User: The target is a bacterial DUF433 domain-containing protein, and the binder is a nanobody. Residues are numbered sequentially along each chain.
Target sequence: MQFARITTNPQKMGGVPCIRSLRIPVTTVFGMFADGMRDQEILQALPDLEAEDIQEVLQYVATTLRVNSEAQGLKEVVQQTVKETMNNVLKKEKITFLNL
Starting nanobody: QVQLVESGGGLVQAGGTLKLSCAASGSTFNLNYMAWYRQAPGKQRELVASIGKKGSTLYADSVKGRFTISKDNAENTLYLRMNSLKPEDTAVYYCKAVAYRGYGYSAYWGQGTQVTVSS

Here is the predicted structure of the unmutated complex.
Amino acid sequence: MQFARITTNPQKMGGVPCIRSLRIPVTTVFGMFADGMRDQEILQALPDLEAEDIQEVLQYVATTLRVNSEAQGLKEVVQQTVKETMNNVLKKEKITFLNL
Amino acid sequence: QVQLVESGGGLVQAGGTLKLSCAASGSTFNLNYMAWYRQAPGKQRELVASIGKKGSTLYADSVKGRFTISKDNAENTLYLRMNSLKPEDTAVYYCKAVAYRGYGYSAYWGQGTQVTVSS
């Protein structure tokens, strides 16, 4: 199974994808990201999560959006979010090297 | 359904101390996360400090060692003790709270309190 941390059970929360055995929907975690919370803040709010859960949520959402429609608008929003995240990591690394 | 009211802002000299309070009222039993944000004129709102459901804390690098976040769970009040204030700390400080409610979450913001640090 490609998403070992994502579960779907019709008798749990109406069958929405959830994280492991928790009653925490994938969409709740993704919504926190979309509102600007960092992964560390999400873990503070939902301490039963693990960092690996958050990473798998992002991959799951990206895969689901691609399969569902190939919809260019939604695909572009996900791609732009990933691009901005990568750019922020590269910028932080440059700043670290220059502060010597 | 949650109201956040900040207080304790004001004018202070550089090197001084302030203590901000954020009183939460309403349906406060599921507040999983509370935080202080700030916004200086012409700047984006930024995280200052946050405290999680189990009491873990995070601080922006610019305030580490000077600011302390704490929460009184019995009173549902968030605090920010700010020591060694600098002019760069001048901003409107906002309280944020997040409540998890099963299928989703709700975020709440206060109206803000002004902190002005003179040099």
All structures here are models, and every effect comes from comparing how a structure predictor scores the interfaces, not from measurement. The first mutant combines glycine 52 to glutamine in CDR2 with glycine 104 to glutamine in CDR3. What happens?

Reply: In the starting design, Gly52 lies close to the target's Gln44 and Gly104 close to its Thr28, both with only slight contact. Computed binding goes down sharply, and the model no longer places either glutamine reliably against the target. Long side chains may not fit where glycine leaves room, but the pair can't show which mutation matters more. The start remains the current lead.

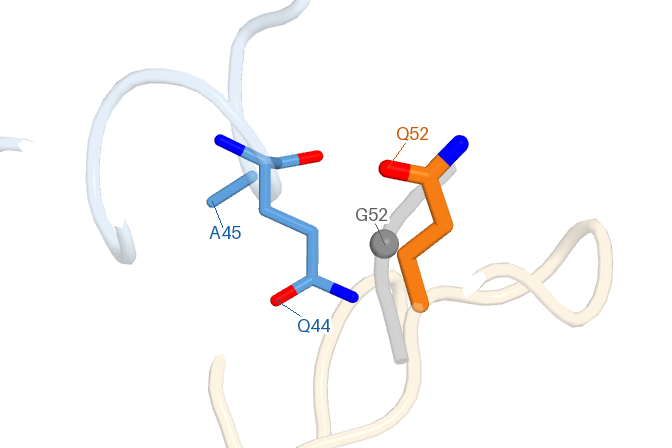
Glycine 52 to glutamine, with the target's Gln44 and Ala45; the old side chain is gray, the new one orange and the target blue. These views use one predicted model apiece and draw its polar contacts as dashes; the discussion ignores those that don't recur across predictions.

User: Next is glycine 102 to aspartate, in CDR3. Does a negative charge matter there?

Reply: Gly102 makes only passing contact with the target's Met13, Arg23, Pro25 and Thr28. The mutation is predicted to be tolerated, with essentially no change. Asp102 settles into no lasting contact, not even with the positively charged Arg23, so the charge probably finds no partner. The lead keeps Gly102.

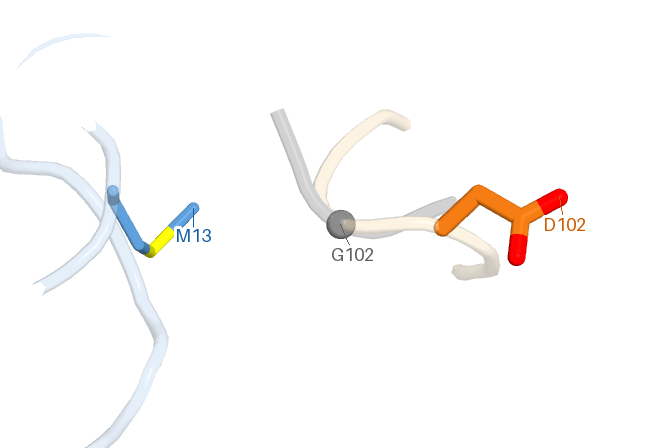
Glycine 102 to aspartate, beside the target's Met13.

User: What about leucine 58 to valine in CDR2, together with tyrosine 103 to alanine in CDR3?

Reply: Leu58 packs against the target's Gln40 and Gln44. Tyr103 packs on Met13, and its backbone hydrogen-bonds to Thr28. Together, the two mutations are expected to hurt. Val58 keeps both glutamine contacts and Ala103 keeps the backbone bond, but the packing on Met13 disappears. Losing the aromatic ring is a plausible reason, though the mutations aren't separated here. The start is still the lead.

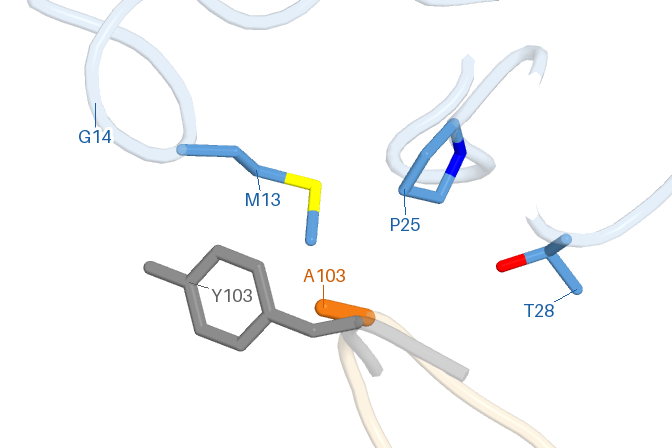
Tyrosine 103 to alanine, with the target's Met13, Gly14, Pro25 and Thr28.

User: Now tyrosine 100 to valine, also in CDR3. What does the tyrosine do first?

Reply: Its side chain hydrogen-bonds to the backbone of the target's Arg23 and packs on Ile24, Thr28 and Leu46. With valine, predicted affinity increases, even though only the packing on Leu46 remains. The contact list alone doesn't explain a gain from fewer contacts; perhaps a small, nonpolar side chain is enough beside Leu46. Val100 is carried forward in the new current lead.

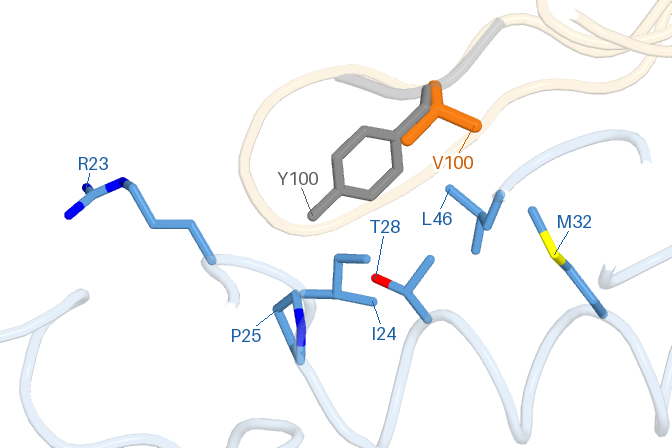
Tyrosine 100 to valine, with the target's Arg23, Ile24, Pro25, Thr28, Met32 and Leu46.

User: On that lead, try serine 56 to threonine in CDR2.

Reply: Ser56 uses its backbone to hydrogen-bond to the target's Gln44. The predicted effect is neutral. Thr56 makes the same backbone bond, and since the side chain isn't what forms it, an extra methyl group probably changes little. Ser56 stays in the lead for now.

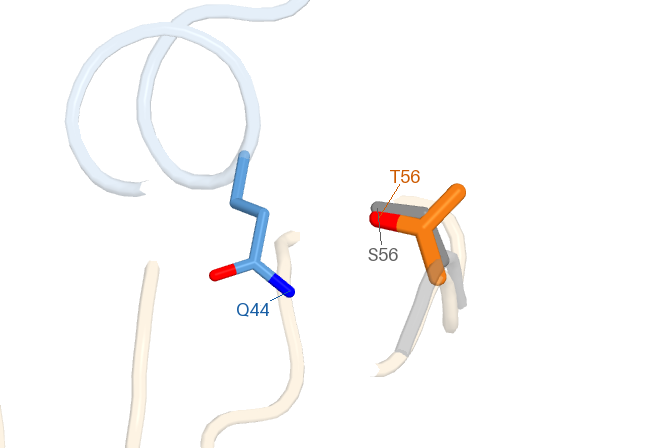
Serine 56 to threonine, with the target's Gln44.

User: And asparagine 30 to serine, in CDR1?

Reply: Asn30 has no lasting contact with the target. Swapping it leaves computed binding about where it was, and Ser30 touches nothing either. A change between two polar residues away from the interface would be expected to matter little. The lead is unchanged.

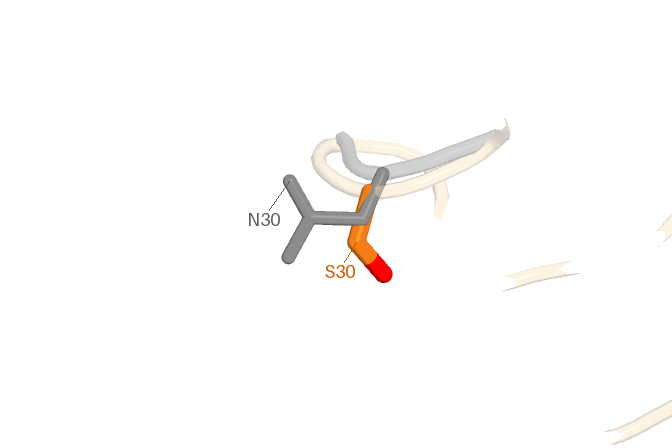
Asparagine 30 to serine, with no target residue close enough to be drawn.

User: The next mutant pairs glycine 52 to serine with serine 56 to asparagine. What is at stake in CDR2?

Reply: Gly52 only brushes the target's Gln44, while the backbone of Ser56 hydrogen-bonds to it. Computed binding goes down for the pair. Ser52 now packs on Gln44 and Asn56 keeps the backbone bond, yet the neighboring Lys53 loses its backbone bond to Gln44, and Lys53 and Lys54 both lose their packing on Pro47. Those losses may outweigh the new contact, but neither mutation can be blamed alone. The lead stays as it was.

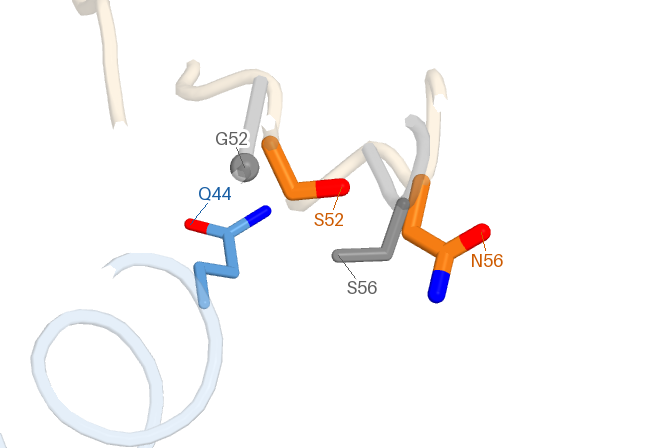
Glycine 52 to serine and serine 56 to asparagine, with the target's Gln44.

User: Suppose serine 56 to threonine returns, this time with glycine 102 to serine.

Reply: Ser56 still offers its backbone bond to the target's Gln44, and Gly102 has slight contact with Met13 and Pro25. This pair is predicted to be advantageous. Thr56 preserves its bond, and Ser102 still makes only slight contact. Nearby, the backbone bond to Thr28 passes from Tyr103 to Gly104, while Leu47 loses its packing on Glu41. Threonine 56 alone was neutral on this same lead, so the gain depends on Ser102 or on the combination; the contacts don't settle which. Both mutations join Val100 in the new lead.

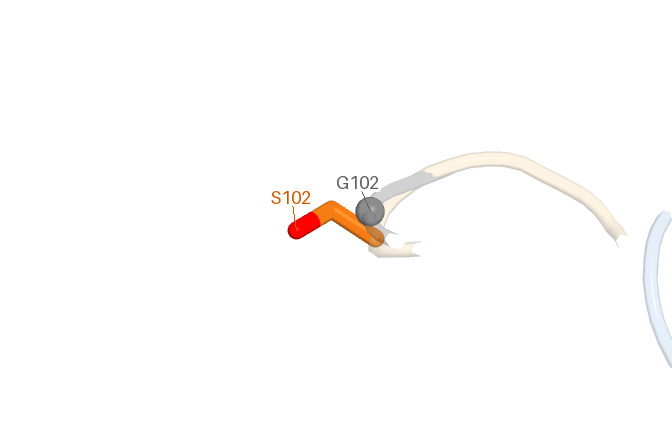
Glycine 102 to serine, with no target residue close enough to be drawn.

User: Now tyrosine 105 to lysine in CDR3. Asp35 on the target is acidic, so could lysine pair with it?

Reply: Tyr105 has several roles: its side chain hydrogen-bonds to the backbone of the target's Gly31 and to Asp35, and it packs on Gly31 and Met32. Replacing it is predicted to be severely damaging. Lys105 makes only glancing contact with Asp35, with no salt bridge. Elsewhere, Lys96 gains a salt bridge with Glu41, but Tyr103 loses its contacts with Met13. Lysine's charge apparently can't replace an aromatic side chain that both packs and hydrogen-bonds. Tyr105 stays.

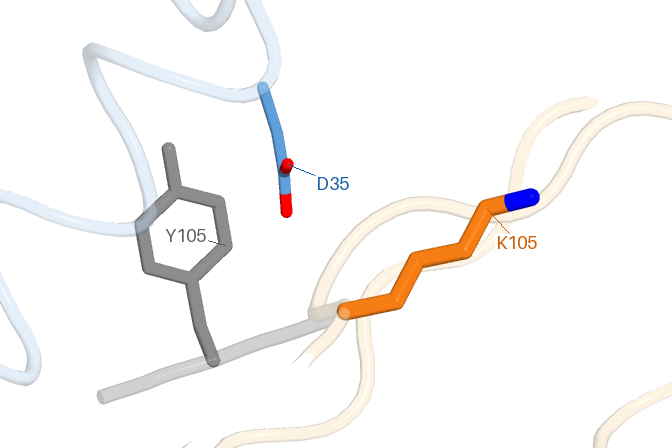
Tyrosine 105 to lysine, with the target's Asp35 and the old binder laid onto the new pose.

User: What if valine 100 becomes phenylalanine while glycine 104 becomes threonine?

Reply: Val100 packs on the target's Leu46, and the backbone of Gly104 hydrogen-bonds to Thr28. Predicted affinity decreases. Phe100 reaches Thr28, Met32, Ala45 and Leu46, but Thr104 has no lasting contact. Tyr103 takes over the backbone bond to Thr28 while losing its side-chain bond to Met13's backbone and its packing on Val16. Added bulk may disturb this part of CDR3, though the pair doesn't say which change does it. The lead holds.

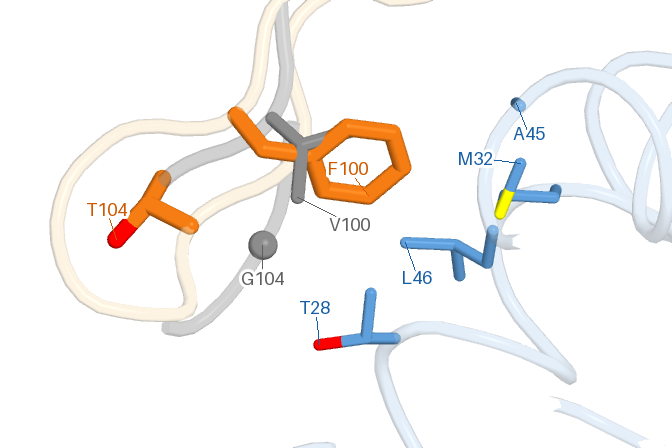
Valine 100 to phenylalanine and glycine 104 to threonine, with the target's Thr28, Met32, Ala45 and Leu46.

User: Next, tyrosine 103 to glutamate with tyrosine 105 to asparagine.

Reply: In the lead, Tyr103's side chain hydrogen-bonds to the backbone of the target's Met13 and packs on Met13 and Val16. Tyr105 bonds to Gly31's backbone and to Asp35, and packs on Gly31 and Met32. The double mutant is expected to hurt. Glu103 finds no stable contact; Asn105 bonds to Thr28's backbone and packs on Met32. A charged side chain is a poor match for nonpolar Met13 and Val16, which may contribute, but the two effects are mixed. Both tyrosines remain.

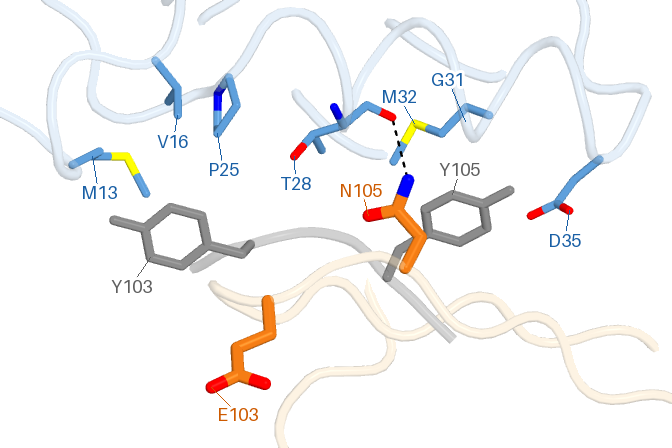
Tyrosine 103 to glutamate and tyrosine 105 to asparagine, with the target's Met13, Val16, Pro25, Thr28, Gly31, Met32 and Asp35.

User: And the same two tyrosines changed to tryptophan at 103 and methionine at 105?

Reply: The starting contacts are the same as before. This time the pair is predicted to be tolerated, with little net change. Trp103 still packs on the target's Met13 and Val16, and Met105 packs on Gly31, Met32 and Asp35, although the tyrosines' side-chain hydrogen bonds are gone. Large nonpolar surfaces may make up for those bonds. With no clear gain, the lead keeps both tyrosines.

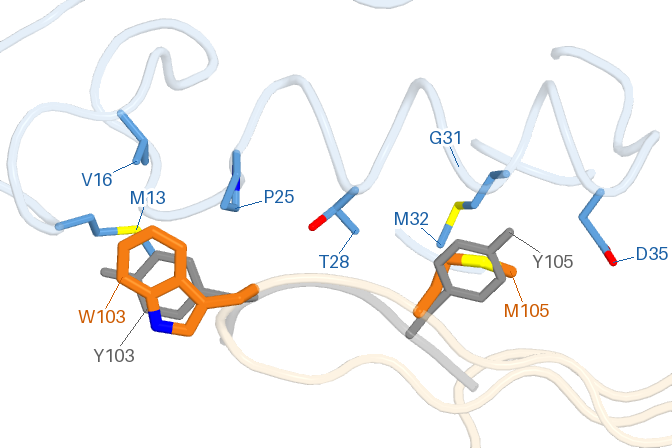
Tyrosine 103 to tryptophan and tyrosine 105 to methionine, with the target's Met13, Val16, Pro25, Thr28, Gly31, Met32 and Asp35.

User: Now valine 100 to phenylalanine again, paired with serine 102 to aspartate.

Reply: Val100 packs on the target's Leu46, while Ser102 only skims Met13, Arg23 and Pro25. The predicted effect is negative. Phe100 again spreads over Thr28, Met32, Ala45 and Leu46, and Asp102 makes only slight contact. Gly104's backbone bond to Thr28 and Tyr103's packing on Val16 are lost, which may offset the wider packing. The pair leaves the blame open, and the lead stands.

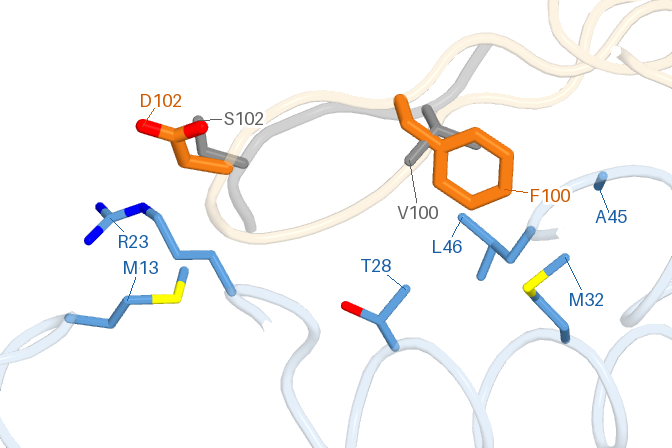
Valine 100 to phenylalanine and serine 102 to aspartate, with the target's Met13, Arg23, Thr28, Met32, Ala45 and Leu46.

User: Then take valine 100 to phenylalanine by itself.

Reply: That isolates the loss of Val100, whose one lasting contact is with the target's Leu46. Computed binding goes down here too. Phe100 packs on Thr28, Met32, Ala45 and Leu46, and Leu47 gains packing on Glu41, so the contacts don't explain the decline. Phenylalanine's bulk may carry a cost they don't show. Val100 stays.

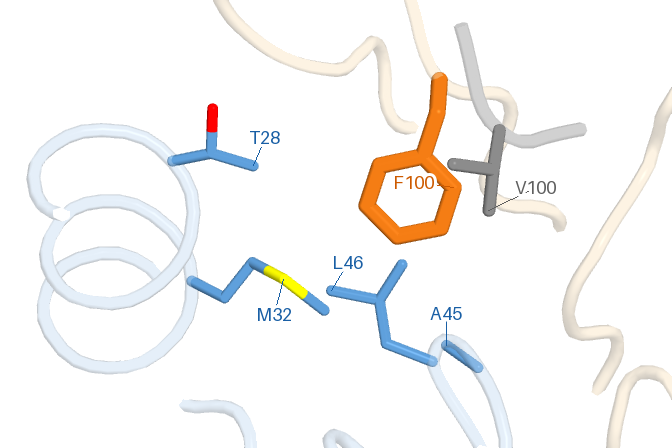
Valine 100 to phenylalanine, with the target's Thr28, Met32, Ala45 and Leu46.

User: In CDR2, how about serine 50 to tyrosine?

Reply: Ser50 hydrogen-bonds to the target's Gln44 through both its backbone and its side chain. The change is predicted to be highly damaging. Tyr50 packs on Glu41 and Gln44, but both of those bonds vanish, along with Thr56's backbone bond to Gln44 and Leu58's packing on Gln40 and Gln44. The larger side chain probably displaces a compact, polar arrangement. The lead keeps Ser50.

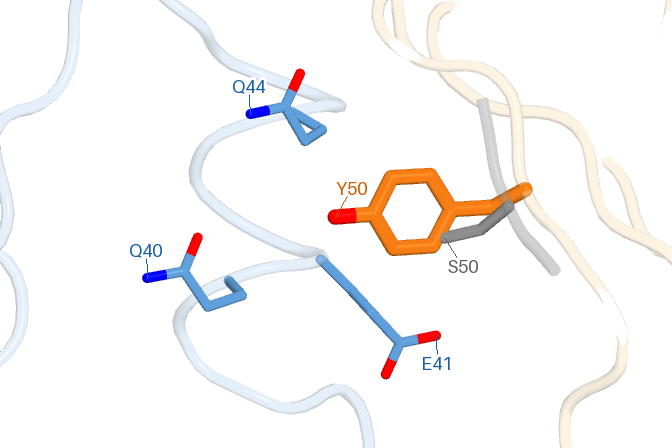
Serine 50 to tyrosine, with the target's Gln40, Glu41 and Gln44.

User: And glycine 104 to glutamate, alone?

Reply: Gly104 contributes its backbone bond to the target's Thr28. Predicted affinity decreases with glutamate, which makes no lasting contact. Tyr103's backbone picks up a bond to Thr28, but its packing on Val16 is lost. A bulky, charged side chain seems ill suited to this spot. Gly104 remains.

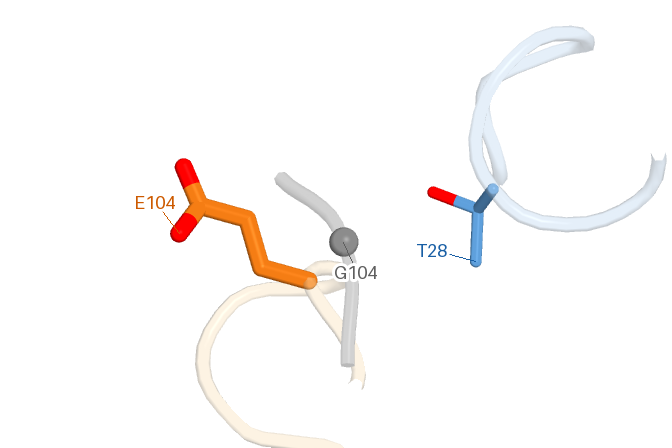
Glycine 104 to glutamate, with the target's Thr28.

User: Which design is best overall, and what does this target want from a binder?

Reply: The best is the lead carrying tyrosine 100 to valine, serine 56 to threonine and glycine 102 to serine. It is predicted to bind better than the start, with moderate confidence in the modelled interface.
Final design: QVQLVESGGGLVQAGGTLKLSCAASGSTFNLNYMAWYRQAPGKQRELVASIGKKGTTLYADSVKGRFTISKDNAENTLYLRMNSLKPEDTAVYYCKAVAVRSYGYSAYWGQGTQVTVSS

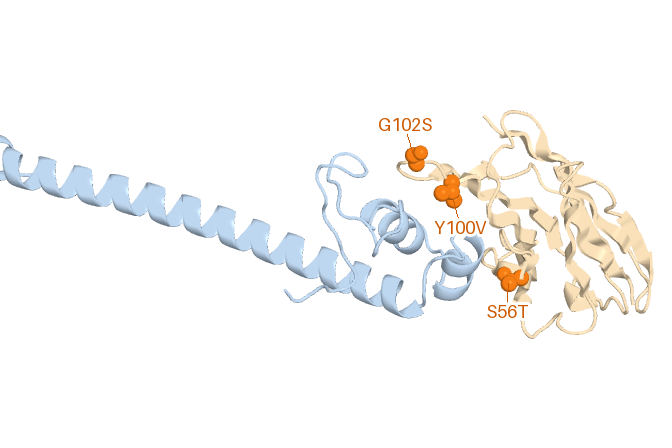
The whole final complex, with the target pale blue, the binder pale orange and the side chains that differ from the start shown as orange spheres.

In CDR3, the predictions favor large, mostly nonpolar side chains at 103 and 105, facing the target's Met13 and Val16 and its Gly31, Met32 and Asp35. Tyrosine serves at both, and tryptophan with methionine is tolerated as a pair. Lysine at 105 is strongly disfavored; alanine or glutamate at 103 and asparagine at 105 appear only in weaker double mutants. Position 100 favors compact valine beside Leu46 over tyrosine or phenylalanine, so more contact isn't always better. Glycine is favored at 104, where glutamate alone hurts.

In CDR2, the predictions favor a small, polar serine at 50 to hold Gln44, and tyrosine there should be avoided. Serine or threonine suits 56. Glycine looks prudent at 52, though its replacements were only tested in pairs. Position 102 makes little contact: aspartate was neutral in the start, and serine helped only alongside threonine 56. Asn32, Tyr33, Tyr37, Lys53 and Lys54 also touch the target in the model, but with no mutations tested there, keeping them is a cautious choice rather than a demonstrated need.